# Fitting a nanobody to a bacteriophage CI repressor

The surface our nanobody covers is a largely helical face of a bacteriophage CI repressor from Alphaproteobacteria. Methionines and aromatic rings lie there alongside acidic and basic side chains. What should a binder offer such a surface?

The target sequence, which may be one domain of the protein: MTVDEQKNTEWGLPSRLTFIKGDESTRSFANRIGVKDSSLRSVLKGTRPSIDFVIAVAEGANVSLEWLATGAGRPYGNKPEEKAPKHINRELFDMIAECVERVHSELKVQLSAGGVSATVIDYHDMVFEMASMDAPIEEYASLMPWVEYMVRKEAEYHLLCQQSKD

The starting nanobody: EVQLVESGGGLVQPGGSLRLSCAASGRTSDIFLMGWFRQAPGKGRELVASILAVDDVTYYPDSVEGRFTISRDNAKRMVYLQMNSLRAEDTAVYYCAASLRFLGRRRWDYWGQGTQVTVSS

Predicted starting complex, target first:
Amino acid sequence: MTVDEQKNTEWGLPSRLTFIKGDESTRSFANRIGVKDSSLRSVLKGTRPSIDFVIAVAEGANVSLEWLATGAGRPYGNKPEEKAPKHINRELFDMIAECVERVHSELKVQLSAGGVSATVIDYHDMVFEMASMDAPIEEYASLMPWVEYMVRKEAEYHLLCQQSKD
Amino acid sequence: EVQLVESGGGLVQPGGSLRLSCAASGRTSDIFLMGWFRQAPGKGRELVASILAVDDVTYYPDSVEGRFTISRDNAKRMVYLQMNSLRAEDTAVYYCAASLRFLGRRRWDYWGQGTQVTVSS
């Protein structure tokens, strides 16, 4: 196979198959996704597969059929599914507000009322996305050390910016 | 614009190990926080590791604490997730995510395409 023939093969279906196979052996990959080893090896060498083969690979490897067949789109679909539209979880909001107030008091940071509210809402939304669906209050509480660290680092940065203006 | 590309997913047996990589390109100097999320079919996404760009301080939820390690190579613009002692419940698509801190808004701004990790005997 010439260099030009290899380049054409590398941009097509054989290259996409190699990408999803990774370092797994061809035999192991074929067995795991439910296709014949001989068929997979033949397609990797450039033999045109049946549509049924391509569908079987897409289903077995849990990749987009469109991406596998054409190269368009993404192999594993879109970014992770966003949760339902956000609403204020009162208990989480209160935990974050307490954290922000405590850290700002300790570091003598003063933000406008709007700045404090934006900080609390932003961290509420970040933590909501980080936690499991229907998280109990205990899970949110376990995330508060992370919130405290982030709030503290932001407050310290804010103080440095204030000092440079003086 | 930041672009994130994950790699390193695959099939591994229970108790095995796998290392995921996330290559960042574009305006990466504005990245403040990097994280790894995972999502199994029919479940919400969840954070499994984060690292703060300024001092490399890390966070892990209890479900992966002691088994997963996030690290960063700033010169190569790479973030890694070392996963040890893998279990069936770790099976998911893993996503690299980045948060930028400019304009005063905090959120997970950029996401990669994902890489599949399958833990099965």

All structures and outcomes here are computed predictions, untested by experiment. Numbering runs sequentially along each chain and follows no antibody scheme. Each design makes one substitution in the current lead, initially the starting nanobody, whose binding loops are CDR1, CDR2 and CDR3.

## R106H

Arg106 in CDR3 forms salt bridges with the target's Asp122 and Glu154, hydrogen-bonds to Thr119 and rests against Tyr123. What happens with histidine in its place?

Computed binding goes down, and the starting nanobody remains the current lead. The variant has no reliable placement, so its contacts are unknown. Histidine, shorter and mostly neutral, probably cannot bridge those acidic residues.

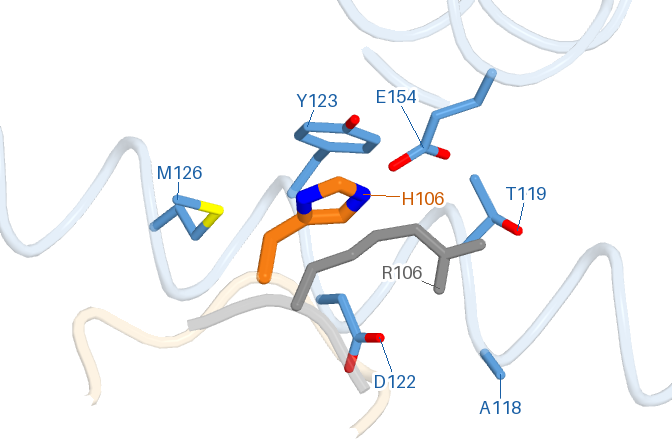
R106H on the earlier pose near target Thr119, Asp122 and Glu154, with the old side chain gray, the new one orange and target residues blue. These views use one predicted model apiece and draw its polar contacts as dashes; the text follows the consensus of the predictions, so the two can differ.

## L52W

Leu52 in CDR2 lies against the target's Tyr149, Met150 and Lys153. How does the much larger tryptophan fare here?

It comes out behind in the prediction and is dropped. Trp52 touches the same residues, but the nanobody shifts: its Phe102 gains target Tyr157, while its Phe32 loses Met150, among other losses. The double ring may be too bulky to fit without displacing its neighbours.

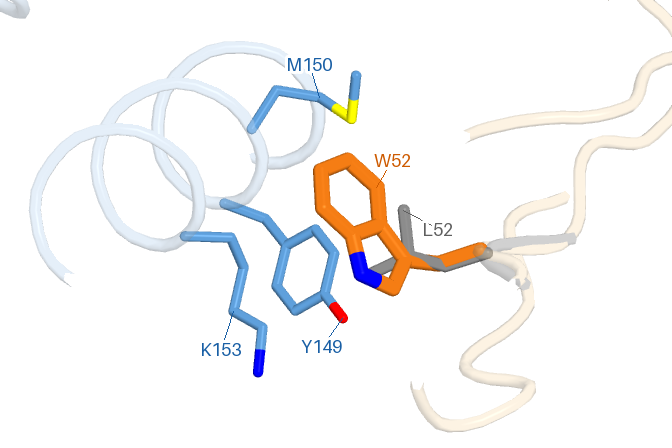
L52W near target Tyr149, Met150 and Lys153, with the old binder laid onto the new pose.

## D55N

Asp55 in CDR2 makes a hydrogen bond to the target's Tyr149 and a salt bridge with Lys153. What does asparagine, similar in shape but uncharged, do?

It is predicted to destabilize the complex severely, so aspartate stays. No dependable binding arrangement emerges. Since size hardly changes, the likely cause is the lost charge or the altered hydrogen bonding.

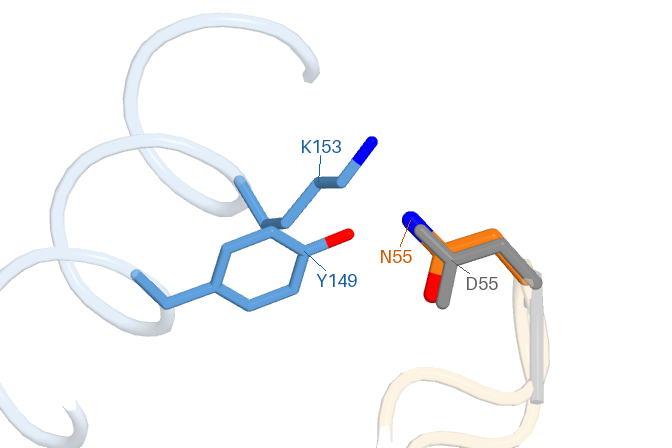
D55N on the earlier pose, beside target Tyr149 and Lys153.

## L52F

Return to the nanobody's Leu52 and its target partners Tyr149, Met150 and Lys153. What about phenylalanine?

The modelled interface improves, and this design becomes the current lead. Phe52 contacts Tyr149 and Met150, while Lys153 now meets the nanobody's Phe32. In the framework, Glu46 gains target Ser132, and Gln39 lets go of target Pro80 and Glu81. A single flat ring plausibly suits the tyrosine and methionine better than leucine does, without tryptophan's bulk.

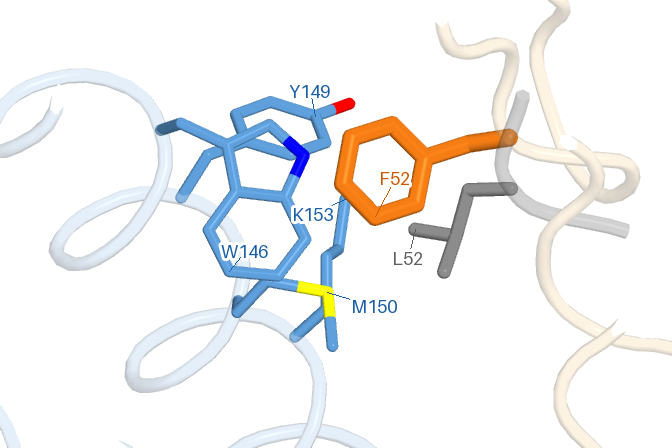
L52F among target Trp146, Tyr149, Met150 and Lys153.

## W108H

Trp108 in CDR3 leans on the target's Met126 and Met130. How does histidine's smaller, more polar ring compare?

The predicted effect is strongly negative, and the substitution is discarded. The nanobody can no longer be placed with confidence. Flexible methionines mould well around broad aromatic faces, and histidine probably offers them too little nonpolar surface.

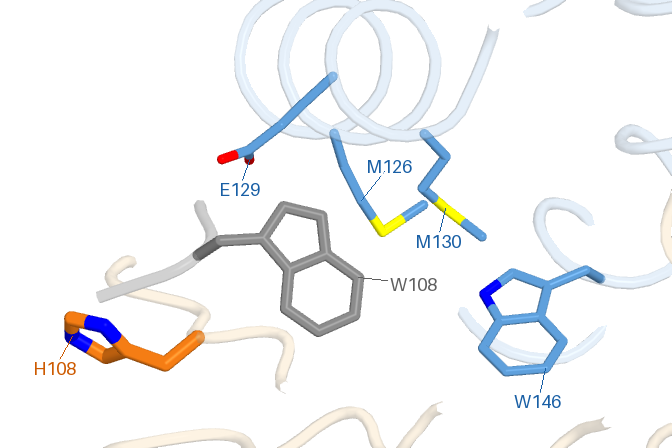
W108H near target Met126, Met130 and Trp146.

## Y59D

Tyr59 in CDR2 touches the target's Leu143 and Trp146 and hydrogen-bonds to the backbone of Ser142. What follows if it becomes aspartate?

Computed binding goes down sharply, so the current lead keeps its tyrosine. There is no trustworthy pose to inspect, but a short, charged side chain seems a poor replacement for a ring beside leucine and tryptophan.

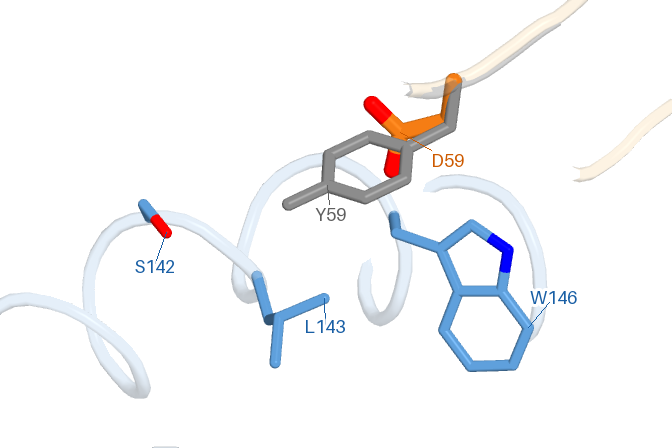
Y59D on the earlier pose, with target Ser142, Leu143 and Trp146.

## R106N

The nanobody's Arg106 still engages the target's Thr119, Asp122, Tyr123 and Glu154. What does asparagine, neutral but able to hydrogen-bond, make of this site?

This design comes out far behind in the prediction and is set aside. Asn106 touches Asp122 and hydrogen-bonds to Tyr123, but the salt bridges and the Thr119 bond disappear, and the nanobody's Phe32 loses target Lys153. Together with the histidine result, this suggests that the site needs reach and positive charge.

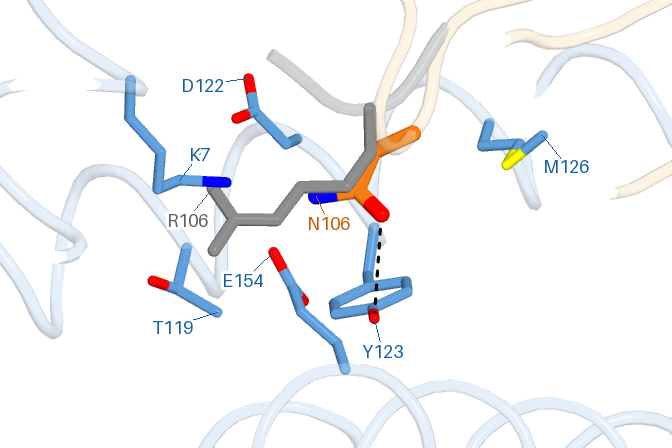
R106N near target Asp122, Tyr123 and Glu154, with the old binder laid onto the new pose.

## Y59I

Consider again the nanobody's Tyr59, which meets target Ser142, Leu143 and Trp146. How does the branched, hydrophobic isoleucine do?

The modelled interface deteriorates badly, and tyrosine stays. The variant finds no convincing position on the target. With isoleucine as well as aspartate falling short, the trouble may lie in losing tyrosine's ring or hydroxyl, whatever the replacement's polarity.

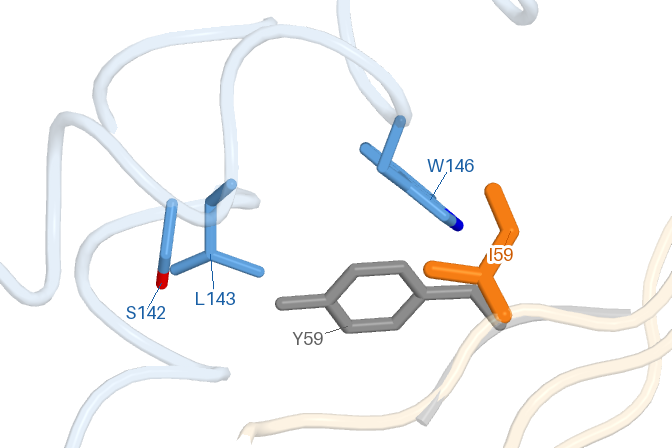
Y59I on the earlier pose, beside target Ser142, Leu143 and Trp146.

## F102I

Phe102 in CDR3 rests on the target's Lys153 and Glu154. What happens when isoleucine replaces the ring?

The substitution is predicted to destabilize the complex greatly and is not kept. Ile102 makes no lasting contact, the nanobody moves, and its Phe32 parts from target Lys153. Charged side chains have nonpolar stems, which phenylalanine can probably cover at a distance isoleucine cannot span.

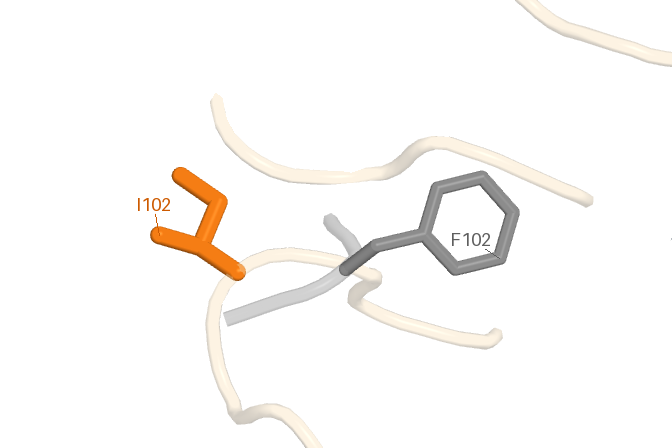
F102I with the old binder laid onto the new pose and no target residue near enough to draw.

## L33V

Leu33 in CDR1 contacts the target's Trp146 and Met150. What comes of valine, one carbon smaller?

Computed binding goes up, and the current lead now carries L33V along with L52F. Val33 touches only Met150, but contacts appear elsewhere: the nanobody's Asp55, Arg106 and Trp108 settle against target Tyr149, Glu154 and Trp146, respectively. A smaller side chain may let the surrounding loops sit closer.

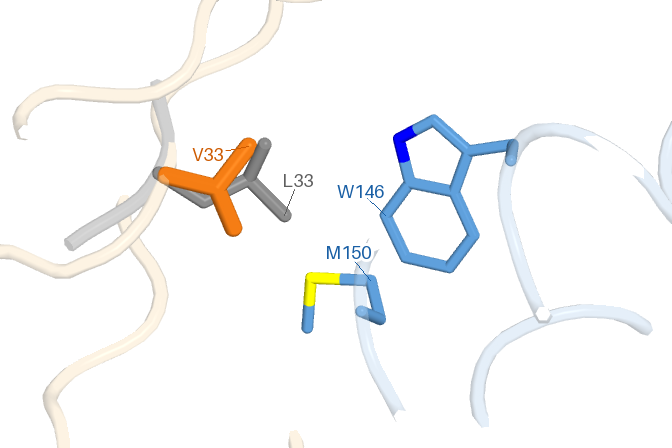
L33V near target Trp146 and Met150, with the old binder laid onto the new pose.

## R101L

Arg101 in CDR3 lies along the target's Tyr157. Does exchanging it for uncharged leucine matter?

The predicted effect is roughly neutral, and the current lead stands. Leu101 touches both Tyr157 and Glu154, but the pose changes. Target Asp122 loses its salt bridge with the nanobody's Arg105 and its hydrogen bond to the Arg106 backbone. The local gain and these losses may cancel.

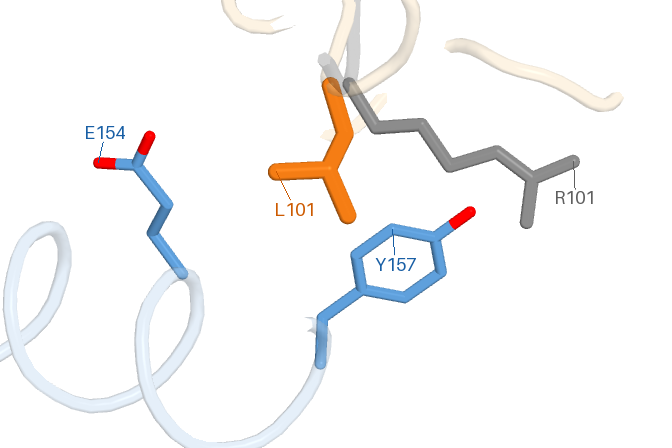
R101L near target Glu154 and Tyr157, with the old binder laid onto the new pose.

## D55I

In the current lead, Asp55 touches and hydrogen-bonds to the target's Tyr149, though its salt bridge with Lys153 is no longer seen. How does nonpolar isoleucine fare?

It comes out far behind in the prediction, with no reliable pose, and is dropped. Isoleucine's side chain cannot accept a hydrogen bond, and any packing against the tyrosine ring apparently fails to compensate.

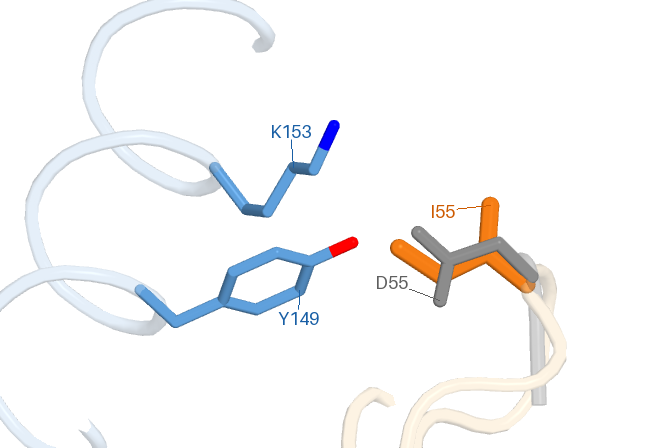
D55I on the earlier pose, beside target Tyr149 and Lys153.

## L103G

Leu103 in CDR3 has no consistent partner on the target. What happens when glycine removes its side chain altogether?

Computed binding stays about level, so the substitution is not carried forward. Gly103 also lacks a steady contact, although the nanobody shifts. This side chain probably contributes little to the interface.

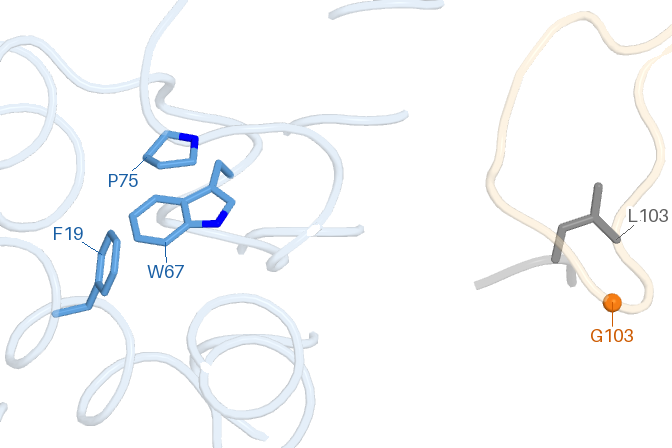
L103G with target Phe19, Trp67 and Pro75.

## F32E

Phe32 in CDR1 sits against the target's Met150 and Lys153. What is the effect of trading its ring for glutamate's negative charge?

The modelled interface deteriorates steeply, and phenylalanine stays. The variant's placement is too uncertain to show contacts. Glutamate could in principle pair with the lysine, but losing the ring and putting a charge beside methionine probably costs more.

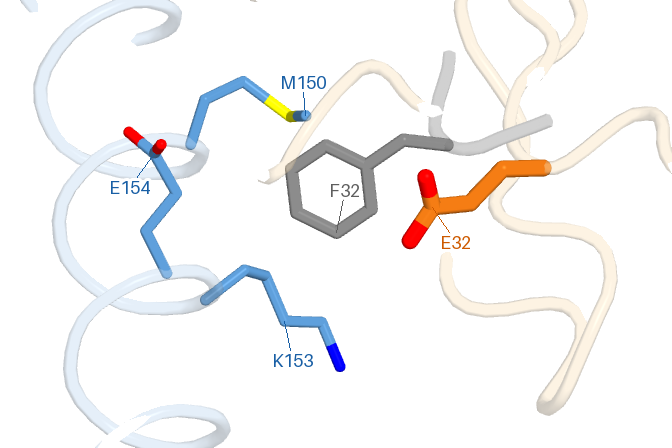
F32E near target Met150, Lys153 and Glu154.

## D55E

The nanobody's Asp55 holds target Tyr149 through a hydrogen bond and close packing. What about glutamate, with the same charge on a longer arm?

The predicted effect is heavily negative, leaving the current lead unchanged. No well-defined pose results. Charge alone seems insufficient, and the carboxylate may need to sit just where aspartate holds it.

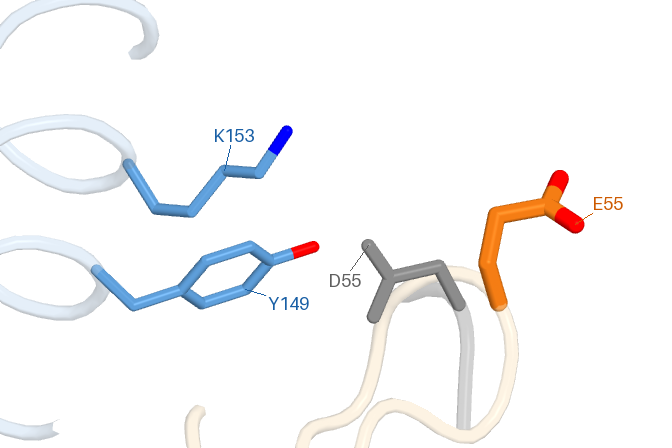
D55E on the earlier pose, next to target Tyr149 and Lys153.

## Y59V

The nanobody's Tyr59 now has target Trp146 as its steady partner. How does the small, branched valine serve there?

Computed binding goes down a long way, and the design is discarded. It cannot be positioned reliably on the target. Valine is probably too short to replace a ring lying against tryptophan.

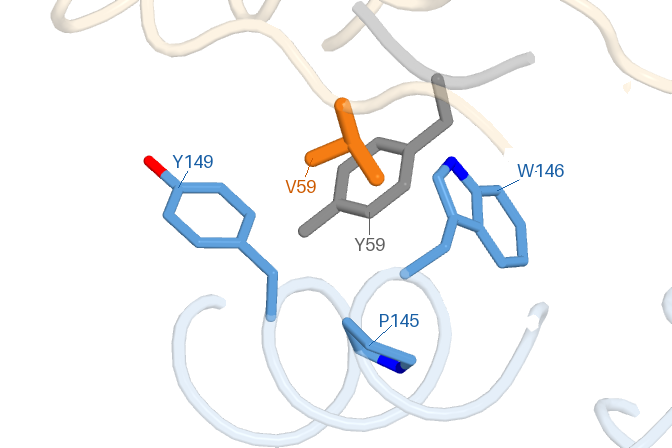
Y59V with target Pro145, Trp146 and Tyr149.

## Y59L

Leucine is nonpolar too, and reaches farther than valine. What happens when it takes the place of the nanobody's Tyr59 against target Trp146?

It is predicted to destabilize the complex markedly, so tyrosine remains. Leu59 does touch Trp146 and Tyr149, but the nanobody shifts, its Asp55 stops packing against Tyr149, and its Arg105 loses target Asp122. Like the other replacements here, leucine suggests that tyrosine's particular shape helps seat the binder.

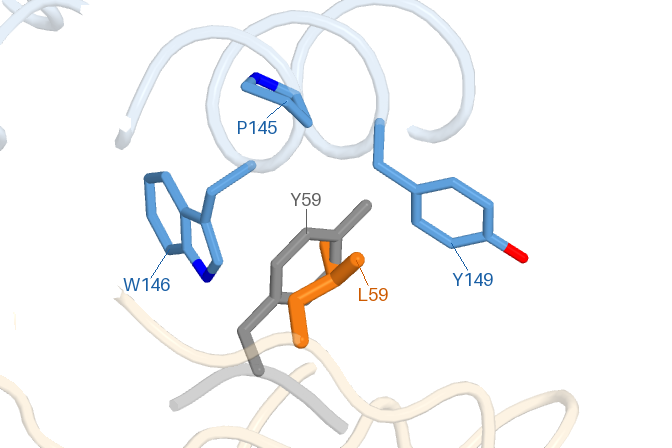
Y59L beside target Pro145, Trp146 and Tyr149.

## D55W

The hydrogen-bond partner of the nanobody's Asp55, target Tyr149, is aromatic. What does offering it a tryptophan do?

The design comes out far behind in the prediction and is not kept. No credible pose is found. A large ring probably crowds the site, and every replacement tried here points to a need for a short carboxylate.

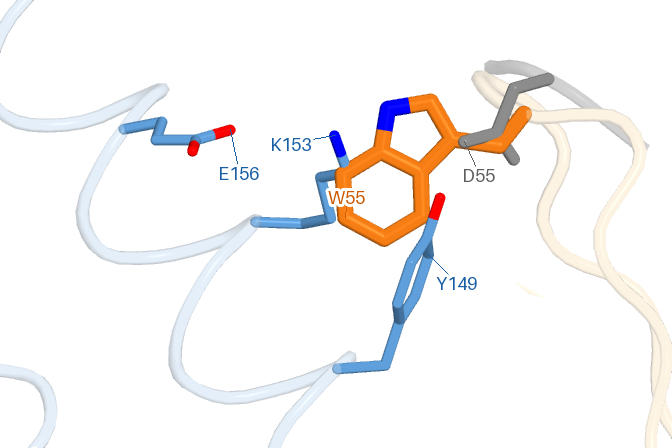
D55W on the earlier pose, near target Tyr149, Lys153 and Glu156.

## The design with L33V and L52F

The best design carries L33V and L52F. It comes out far ahead of the starting nanobody in the prediction, although confidence in its modelled interface is only moderate.

Its sequence: EVQLVESGGGLVQPGGSLRLSCAASGRTSDIFVMGWFRQAPGKGRELVASIFAVDDVTYYPDSVEGRFTISRDNAKRMVYLQMNSLRAEDTAVYYCAASLRFLGRRRWDYWGQGTQVTVSS

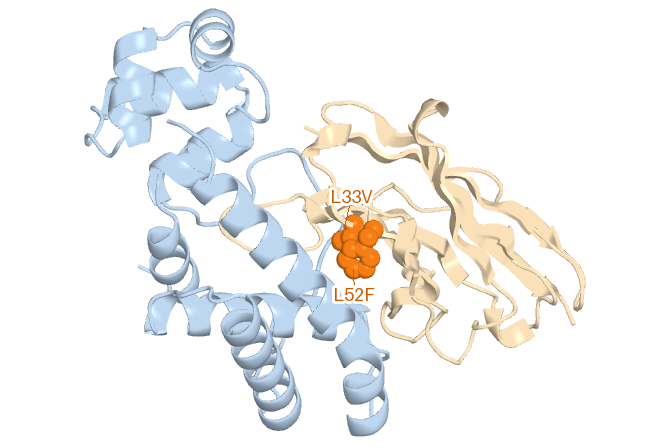
The whole final complex, with the target pale blue, the nanobody pale orange, and its Val33 and Phe52 side chains as orange spheres.

## What does this target want from a binder?

The predictions favor aromatic side chains over the target's methionines and rings. The nanobody's Phe32, Phe52 and Tyr59 together cover target Trp146, Tyr149 and Met150. Its Trp108 spans target Met126, Met130 and Trp146, and its Phe102 lies on target Glu154 and Tyr157. Framework residues Phe37 and Leu47 also meet Met130, though no substitution tests them. Size matters within this patch: phenylalanine is preferred to leucine or tryptophan at binder position 52, and valine to leucine at 33.

At the polar sites, the predictions favor a short aspartate at binder position 55, hydrogen-bonded to target Tyr149, and a long, positive arginine at 106, between target Asp122 and Glu154. Binder positions 101 and 103 look more tolerant, each on the evidence of one substitution.

They weigh against putting acidic or aliphatic side chains in place of the interface rings, shrinking the nanobody's Trp108, or shortening its Arg106. Even substitutions that look conservative, such as asparagine or glutamate for its Asp55, can carry a large predicted cost.